User: What chemical problem does this site on the Sphingomonadales DUF4377 domain-containing protein pose?

Reply: It mixes exposed hydrophobic strand residues with many acidic groups and a few basic ones. A binder has to cover the greasy part while giving nearby charges a partner or access to water. All structures and outcomes here are computed, not measured, with binding changes taken from how a structure predictor rates each variant's interface.

User: The target is MRPAIFMAALLAACTPASAPSAEDLAIAIGVDVGMLRHVRCERVPNDPTEFVCRYQQRAGADWTHMEAVAARNGMRWVLIDTPGKPD

The starting binder, a 93-residue minibinder, is DDEAIEALEEDYQRYRQYAKREIIYLQEQLDRIVRYYRRNRRRGRKSARDARLIYRIYIALRRQYIALRKQSKSIRRSFRALLRRWRRRQRQQ

The two are predicted to dock like this:
């Protein structure tokens, strides 16, 4: 076992969390990723563990503008605020 | 009143951390209940009474989880609206 591989794995594990993907958000919401489009997530300035996500969710033949707040919990994303229309 | 806004912001931040912690905890408990149900179902160790009890506990916790997320959203939006109004008033003075 090479020390460089072990050190690289530890450094990768310390990489700061990135925004949730559309797939991550779909799982957190409990819908298929095809029900979402134009997903954009931005870090909350005062809390590096939270992201405000704006997206469109399919509603029949139409798409509804939505906003949700998600936080990372291990390998999953948790909705902190209930999804709803943007403020 | 500037002192009132600063105190309210401090209270809001305390609430935000509490809500996030509790929401994450509730989701973890809901996940544990689902895993427990699936494990015992596969091993054939579940009775009808146990299944009914597990379902009732799950539903109660799920209701708390959903209610807390709704409260968190309402409070966050109210606080942001208050801050926008206060900042607008400060610029006009």
């Amino acid at each position: 076992m090479r020390p460089a591989i072990f050190m690289a794995a530890l450094l990768a594990a310390c990489t700061p969390a990135s925004a949730p993907s559309a797939e991550d958000l779909a799982i957190a919401i409990g819908v298929d990723v095809g029900m979402l489009r134009h997903v954009r997530c931005e870090r909350v300035p005062n809390d590096p563990t939270e992201f405000v996500c704006r997206y469109q969710q399919r509603a029949g033949a139409d798409w509804t503008h939505m906003e949700a707040v998600a936080a990372r919990n291990g390998m999953r994303w948790v909705l902190i605020d209930t999804p709803g229309k943007p403020d | 009143d500037d002192e009132a806004i600063e105190a309210l912001e401090e209270d809001y931040q305390r609430y935000r951390q509490y809500a996030k912690r509790e929401i994450i905890y509730l989701q973890e408990q809901l996940d544990r209940i689902v895993r427990y149900y699936r494990r015992n179902r596969r091993r054939g160790r579940k009775s009808a009474r146990d299944a009914r009890l597990i379902y009732r506990i799950y539903i109660a916790l799920r209701r708390q989880y959903i209610a807390l997320r709704k409260q968190s959203k309402s409070i966050r939006r109210s606080f942001r609206a208050l801050l926008r109004r206060w900042r607008r008033r400060q610029r006009q003075q």

What does the binder variant p.Gln17Ser/p.Arg80Asn do?

Reply: Predicted affinity holds steady, and the starting design remains the template. In the binder's first helix, Gln17 gives up a hydrogen bond to target Asp47. In its second, Arg80 loses a salt bridge to target Asp87 but also stops crowding the like charge of target Arg54, which may compensate.

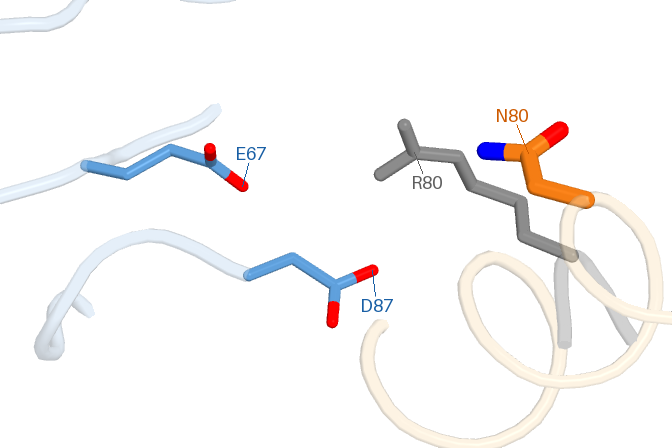
Position of p.Arg80Asn near target Glu67 and Asp87, with the old side chain gray, the new one orange and target residues blue. The close-ups each come from a single predicted structure, whose polar contacts are dashed; a bond that most other predictions lack is treated as absent in the text.

User: And p.Arg69Ala/p.Lys70Ser?

Reply: Predicted affinity rises sharply, making this the template. Binder Arg69 lies against target Leu79, whereas Ala69 sits against target Asp81 and forms a main-chain hydrogen bond with target Thr82. Binder Ser70 and Lys73 also gain hydrogen bonds to that threonine. Shorter side chains plausibly let the second helix settle closer, though neither edit is isolated.

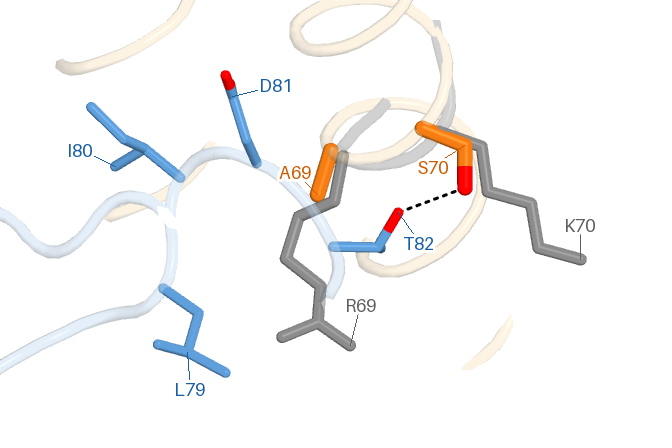
Close-up of p.Arg69Ala/p.Lys70Ser with target Leu79 through Thr82.

User: What about p.Arg16His/p.Ala69Ser?

Reply: It ranks lower. Binder Arg16 forms salt bridges with target Glu50 and Asp81, while the shorter, mostly neutral histidine reaches only Glu50. Ser69 keeps the alanine's contacts, so the lost charge pairing is the likelier cause.

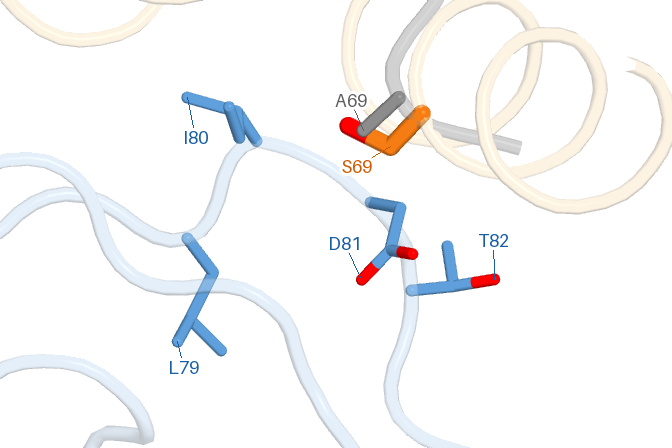
The p.Ala69Ser edit beside target Leu79 through Thr82.

User: How does p.Arg16Tyr/p.Glu28Phe fare?

Reply: Predicted affinity falls steeply, and no reliable binding arrangement emerges. Aromatic rings cannot reproduce binder Arg16's salt bridges or Glu28's hydrogen bond to target Asn73, and either loss could matter.

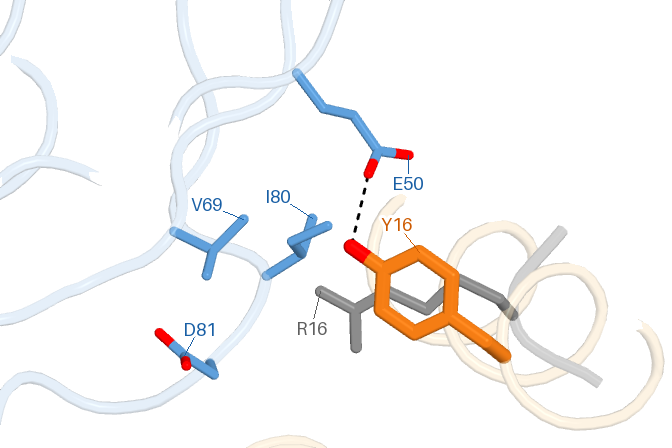
The p.Arg16Tyr edit with target Glu50, Val69, Ile80 and Asp81.

User: And p.Tyr36Glu/p.Lys73Leu?

Reply: This ranks far lower, with the binder's placement uncertain. Binder Tyr36 has no lasting target contact, but Lys73 rests on target Asp81 and hydrogen-bonds to target Thr82. Leucine lacks its polar tip, although an indirect effect of Glu36 cannot be excluded.

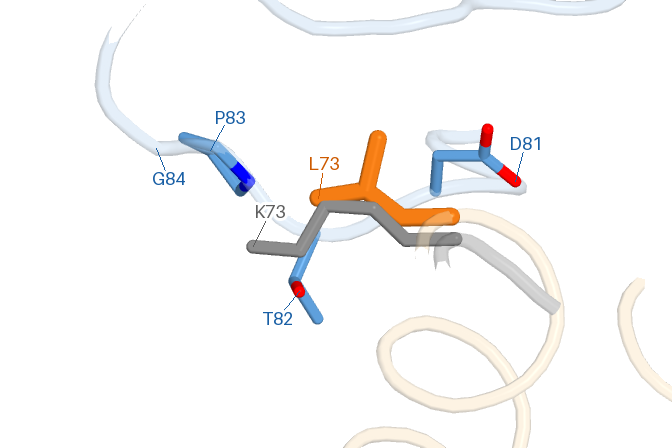
The p.Lys73Leu edit, overlaid on the template's pose, with target Asp81 through Gly84.

User: What happens with p.Glu28Leu/p.Asp31Ser/p.Ala69Arg?

Reply: The variant is predicted to destabilize the complex severely. The first helix loses Glu28's hydrogen bond to target Asn73 and Asp31's salt bridge to target Arg76. Binder Arg69 leans on target Leu79 and Ile80 without the main-chain bond to target Thr82, so both helices lose polar attachments.

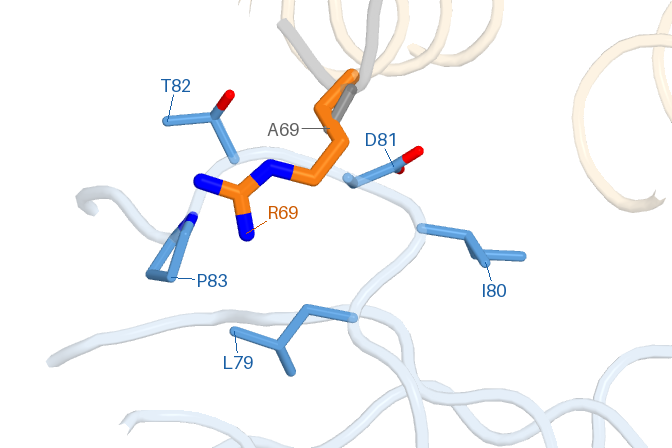
Close-up of p.Ala69Arg with target Leu79 through Pro83.

User: What of p.Asp31Glu/p.Ser70Ala?

Reply: It ranks much lower. Binder Glu31 preserves the salt bridge to target Arg76, but Ala70 has no hydroxyl to offer target Thr82, and binder Lys73 also loses a hydrogen bond there. That suggests this template depends on the polar network around the threonine.

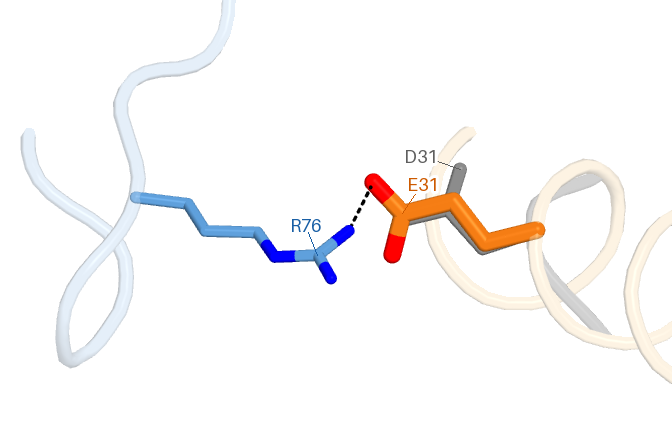
The p.Asp31Glu edit facing target Arg76.

User: And p.Glu28Leu/p.Arg84Ile?

Reply: Predicted affinity falls a long way. Binder Leu28 only grazes target Asn73 instead of hydrogen-bonding to it, and Ile84 forfeits the salt bridge to target Asp87. Bonds from binder Ala69 and Lys73 to target Thr82 also go. Hydrophobic groups seem poor substitutes at these polar edges.

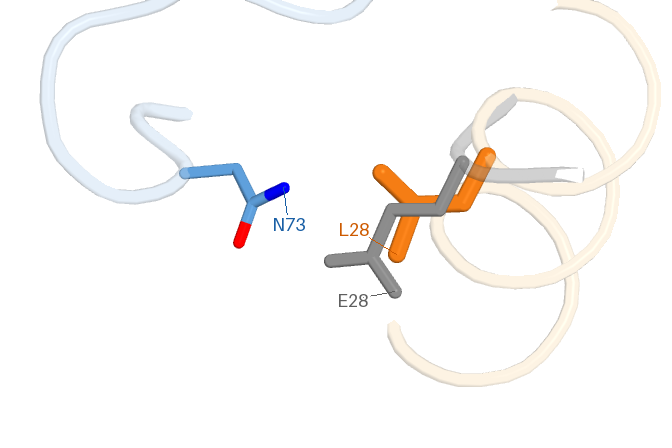
The p.Glu28Leu edit next to target Asn73.

User: How about p.Ile23Val/p.Ile66Leu/p.Ala69Met?

Reply: This is predicted to destabilize the complex. Binder Val23 still covers target Ile80, position 66 has little contact either way, and Met69 adds packing on target Leu79. However, binder Arg16 and Lys20 lose salt bridges to target Asp81 and Glu50, respectively. The altered packing may shift the helices.

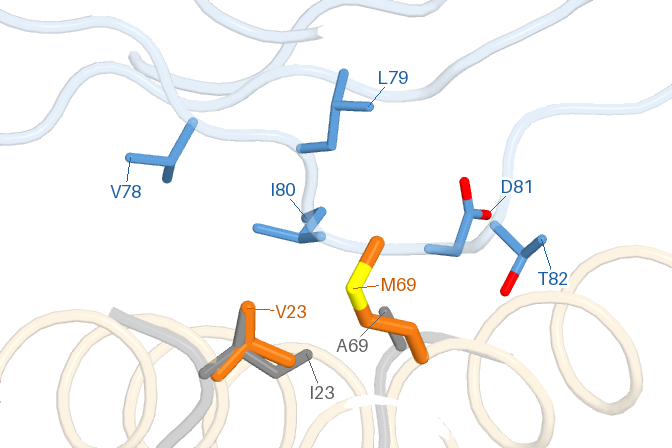
Close-up of p.Ile23Val/p.Ala69Met with target Val78 through Thr82.

User: What does p.Ser72Ala/p.Arg76Thr do?

Reply: The variant ranks far lower. Binder Ser72 hydrogen-bonds to target Asp81 and the backbone of target Ile80, which alanine's methyl cannot do. Threonine appears too short to replace binder Arg76 against target Val69. Either loss could loosen the second helix.

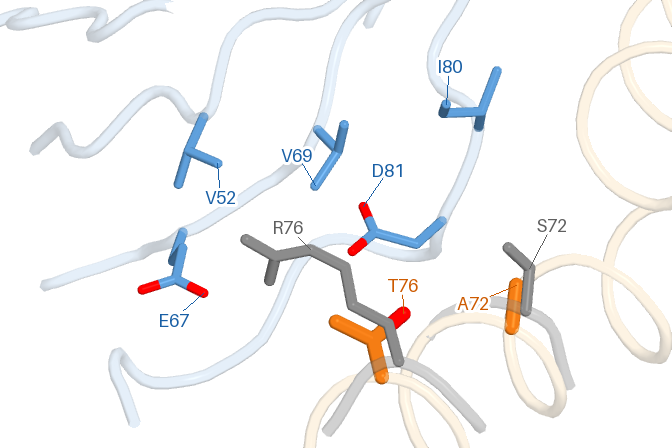
The p.Ser72Ala/p.Arg76Thr edits with target Val52, Glu67, Val69, Ile80 and Asp81.

User: And p.Ser70Gln/p.Gln71Lys/p.Lys73Phe?

Reply: Predicted affinity falls sharply, leaving no trustworthy model of the complex. Binder Gln71 makes no regular contact, whereas Ser70 and Lys73 both hydrogen-bond to target Thr82. A longer amide and a bulky ring might disrupt that arrangement.

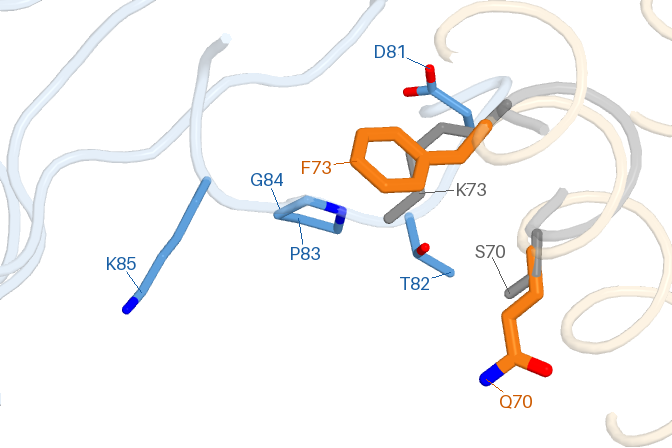
Close-up of p.Ser70Gln/p.Lys73Phe with target Asp81 through Lys85.

User: What about p.Arg16Glu/p.Arg77Ala?

Reply: It ranks much lower, again without a dependable pose. Binder Glu16 would bring negative charge toward target Glu50 and Asp81. Ala77 removes an arginine that pairs with target Glu67, bonds to the backbone of target Lys85 and rests on target Asp87. Both edits could contribute.

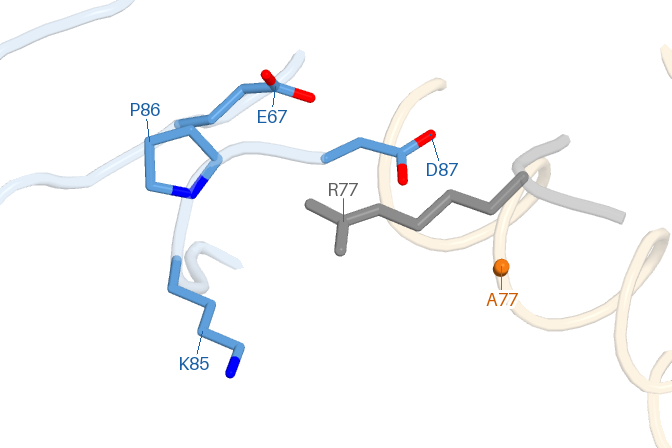
The p.Arg77Ala edit, overlaid on the template's pose, with target Glu67 and Lys85 through Asp87.

User: And p.Lys73Leu/p.Arg77Lys?

Reply: The pair is predicted to destabilize the complex greatly. Binder Leu73 keeps contact with target Asp81 but loses the hydrogen bonds to target Thr82. Binder Lys77 pairs with target Asp87 while abandoning target Glu67 and Lys85. Together they seem to weaken the hold on the target's terminal loop.

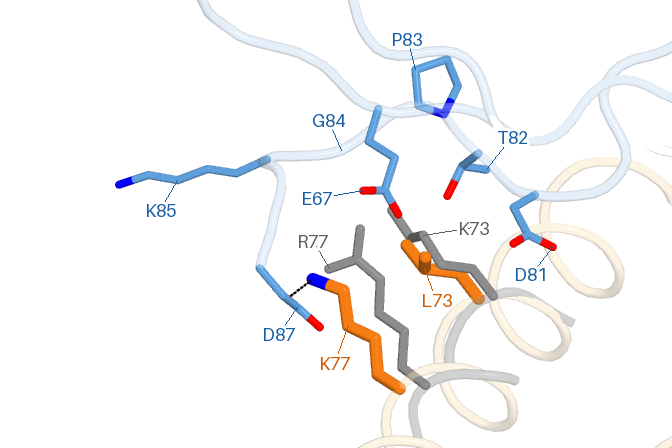
Close-up of p.Lys73Leu/p.Arg77Lys with target Glu67, Asp81 through Lys85, and Asp87.

User: How does p.Ile24Phe/p.Asp31Glu do?

Reply: Predicted affinity rises, and this becomes the template. Binder Phe24 keeps isoleucine's contacts with target Asn73 and Val78 and extends to target Ala71, plausibly covering more of the strand surface. Binder Glu31 now lies along target Arg76 as well as pairing with it. Its presence here also points to Ala70 as the trouble in their earlier pairing.

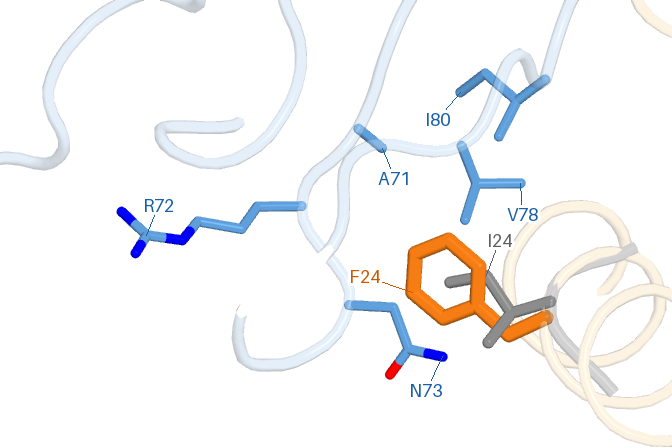
The p.Ile24Phe edit with target Ala71 through Asn73, Val78 and Ile80.

User: And p.Gln27Asp/p.Glu28Asp/p.Tyr65Gln?

Reply: The variant ranks higher and takes over as the template. Binder Gln27 only rests on target Val78, and Glu28 bonds to target Asn73. Both aspartates now hydrogen-bond to Asn73 and form salt bridges with target Arg76. This acidic cluster seems to outweigh losses that include binder Glu31's salt bridge and Tyr65's bond to the backbone of target Leu79.

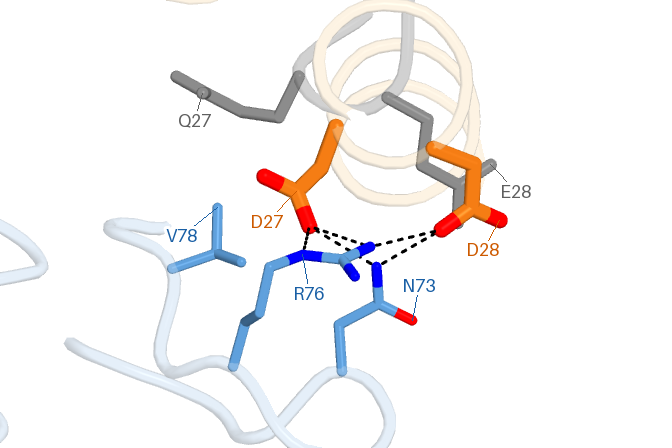
Close-up of p.Gln27Asp/p.Glu28Asp with target Asn73, Arg76 and Val78.

User: What happens with p.Ser72Asn/p.Lys73Leu?

Reply: Predicted affinity is essentially unchanged, so the template stays. Binder Asn72 retains the bond to the backbone of target Ile80, while Leu73 merely brushes the loop that lysine bonds to. The contacts do not explain why leucine is tolerated now, though the revised first helix may carry more of the load.

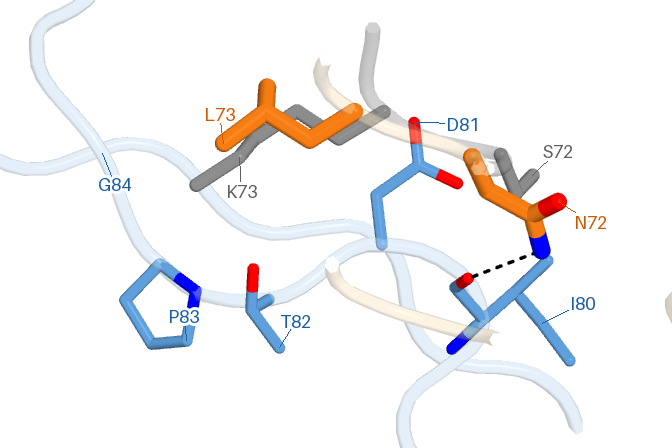
The p.Ser72Asn/p.Lys73Leu edits with target Ile80 through Gly84.

User: And p.Glu9Leu/p.Arg35Leu?

Reply: It ranks about level and is not carried forward. Binder Glu9 only skims target Asn46, Arg35 has no consistent partner, and neither leucine finds one. Both positions appear peripheral.

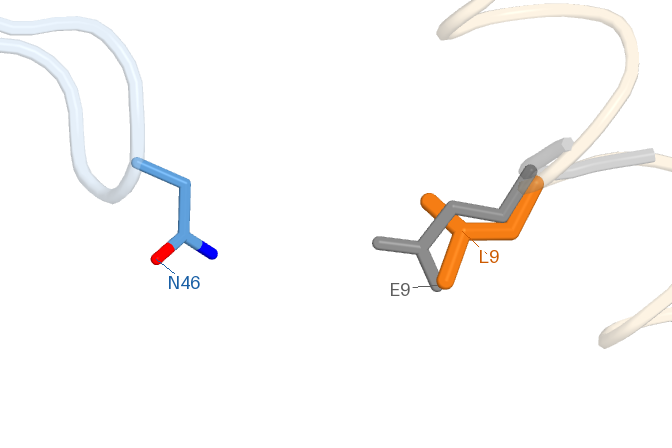
The p.Glu9Leu edit near target Asn46.

User: What about p.Phe24Met/p.Ser70Met?

Reply: Predicted affinity hardly moves, and the template is kept. Binder Met24 still covers target Ala71 and Asn73, suggesting that a flexible hydrophobe can replace the ring. Binder Ser70 makes only a glancing contact with target Thr82 in this template, so Met70 packs there with no hydrogen bond to lose.

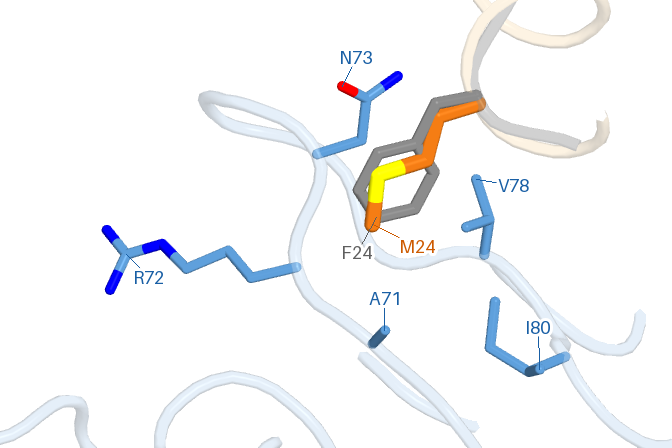
The p.Phe24Met edit with target Ala71 through Asn73, Val78 and Ile80.

User: And p.Arg41Val/p.Ser72Asn/p.Arg77Lys?

Reply: The ranking is much the same, leaving the template in place. Binder position 41 stays out of contact, and Asn72 keeps the bond to target Ile80 but not to target Asp81. Binder Lys77 lets go of target Lys85 and Asp87, perhaps offset by a new salt bridge from binder Arg80 to target Glu67.

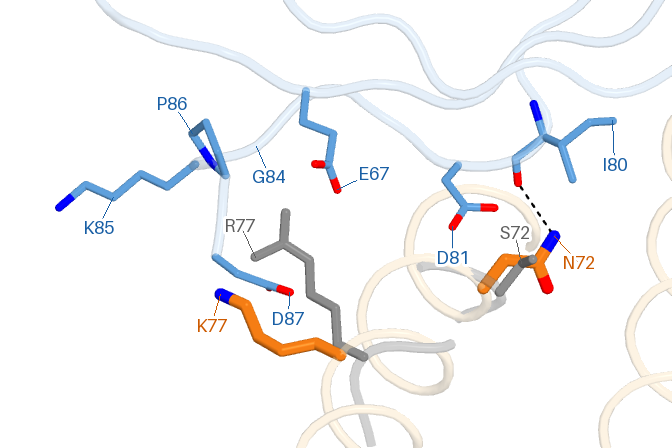
Close-up of p.Ser72Asn/p.Arg77Lys with target Glu67, Ile80, Asp81 and Gly84 through Asp87.

User: Which design comes out best overall?

Reply: The one carrying p.Ile24Phe/p.Gln27Asp/p.Glu28Asp/p.Asp31Glu/p.Tyr65Gln/p.Arg69Ala/p.Lys70Ser. It ranks far above the start and has a confidently predicted interface.

Its sequence is DDEAIEALEEDYQRYRQYAKREIFYLDDQLERIVRYYRRNRRRGRKSARDARLIYRIYIALRRQQIALASQSKSIRRSFRALLRRWRRRQRQQ

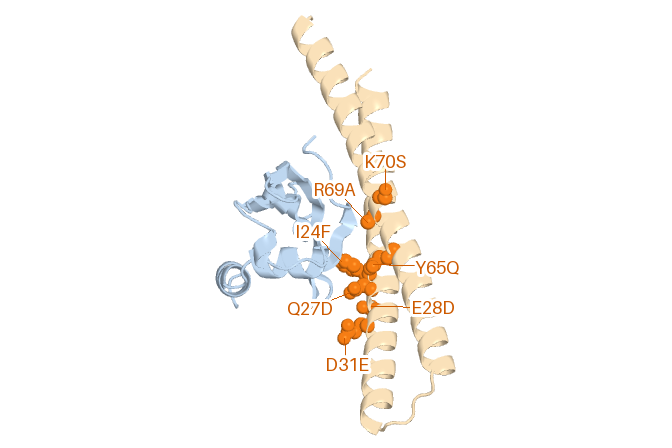
The whole final complex, with the target pale blue, the binder pale orange and side chains that differ from the start as orange spheres.

User: So what does this target want from a binder?

Reply: On the first helix, the predictions favor positive charge at 16 and 20, facing target Asp47, Glu50 and Asp81. They favor hydrophobic cover from Ile23 over target Ile80 and from phenylalanine or methionine at 24 over target Ala71. Aspartates at 27 and 28 suit target Asn73 and Arg76.

On the second helix, they favor a small alanine at 69, close to target Thr82, and a hydrogen-bond donor at 72 for the backbone of target Ile80. Binder Ser70, Lys73 and Arg77 support the target's terminal loop, though the final template tolerates some replacements there. Binder Arg76 and Arg84 pair with target Glu67 and Asp87.

Since the edits come in groups, individual effects remain inferences. Still, the predictions argue against removing the positive charge at 16, placing hydrophobes at 28, enlarging 69, or stripping several bonds to the terminal loop while the first helix lacks its fuller packing and acidic cluster.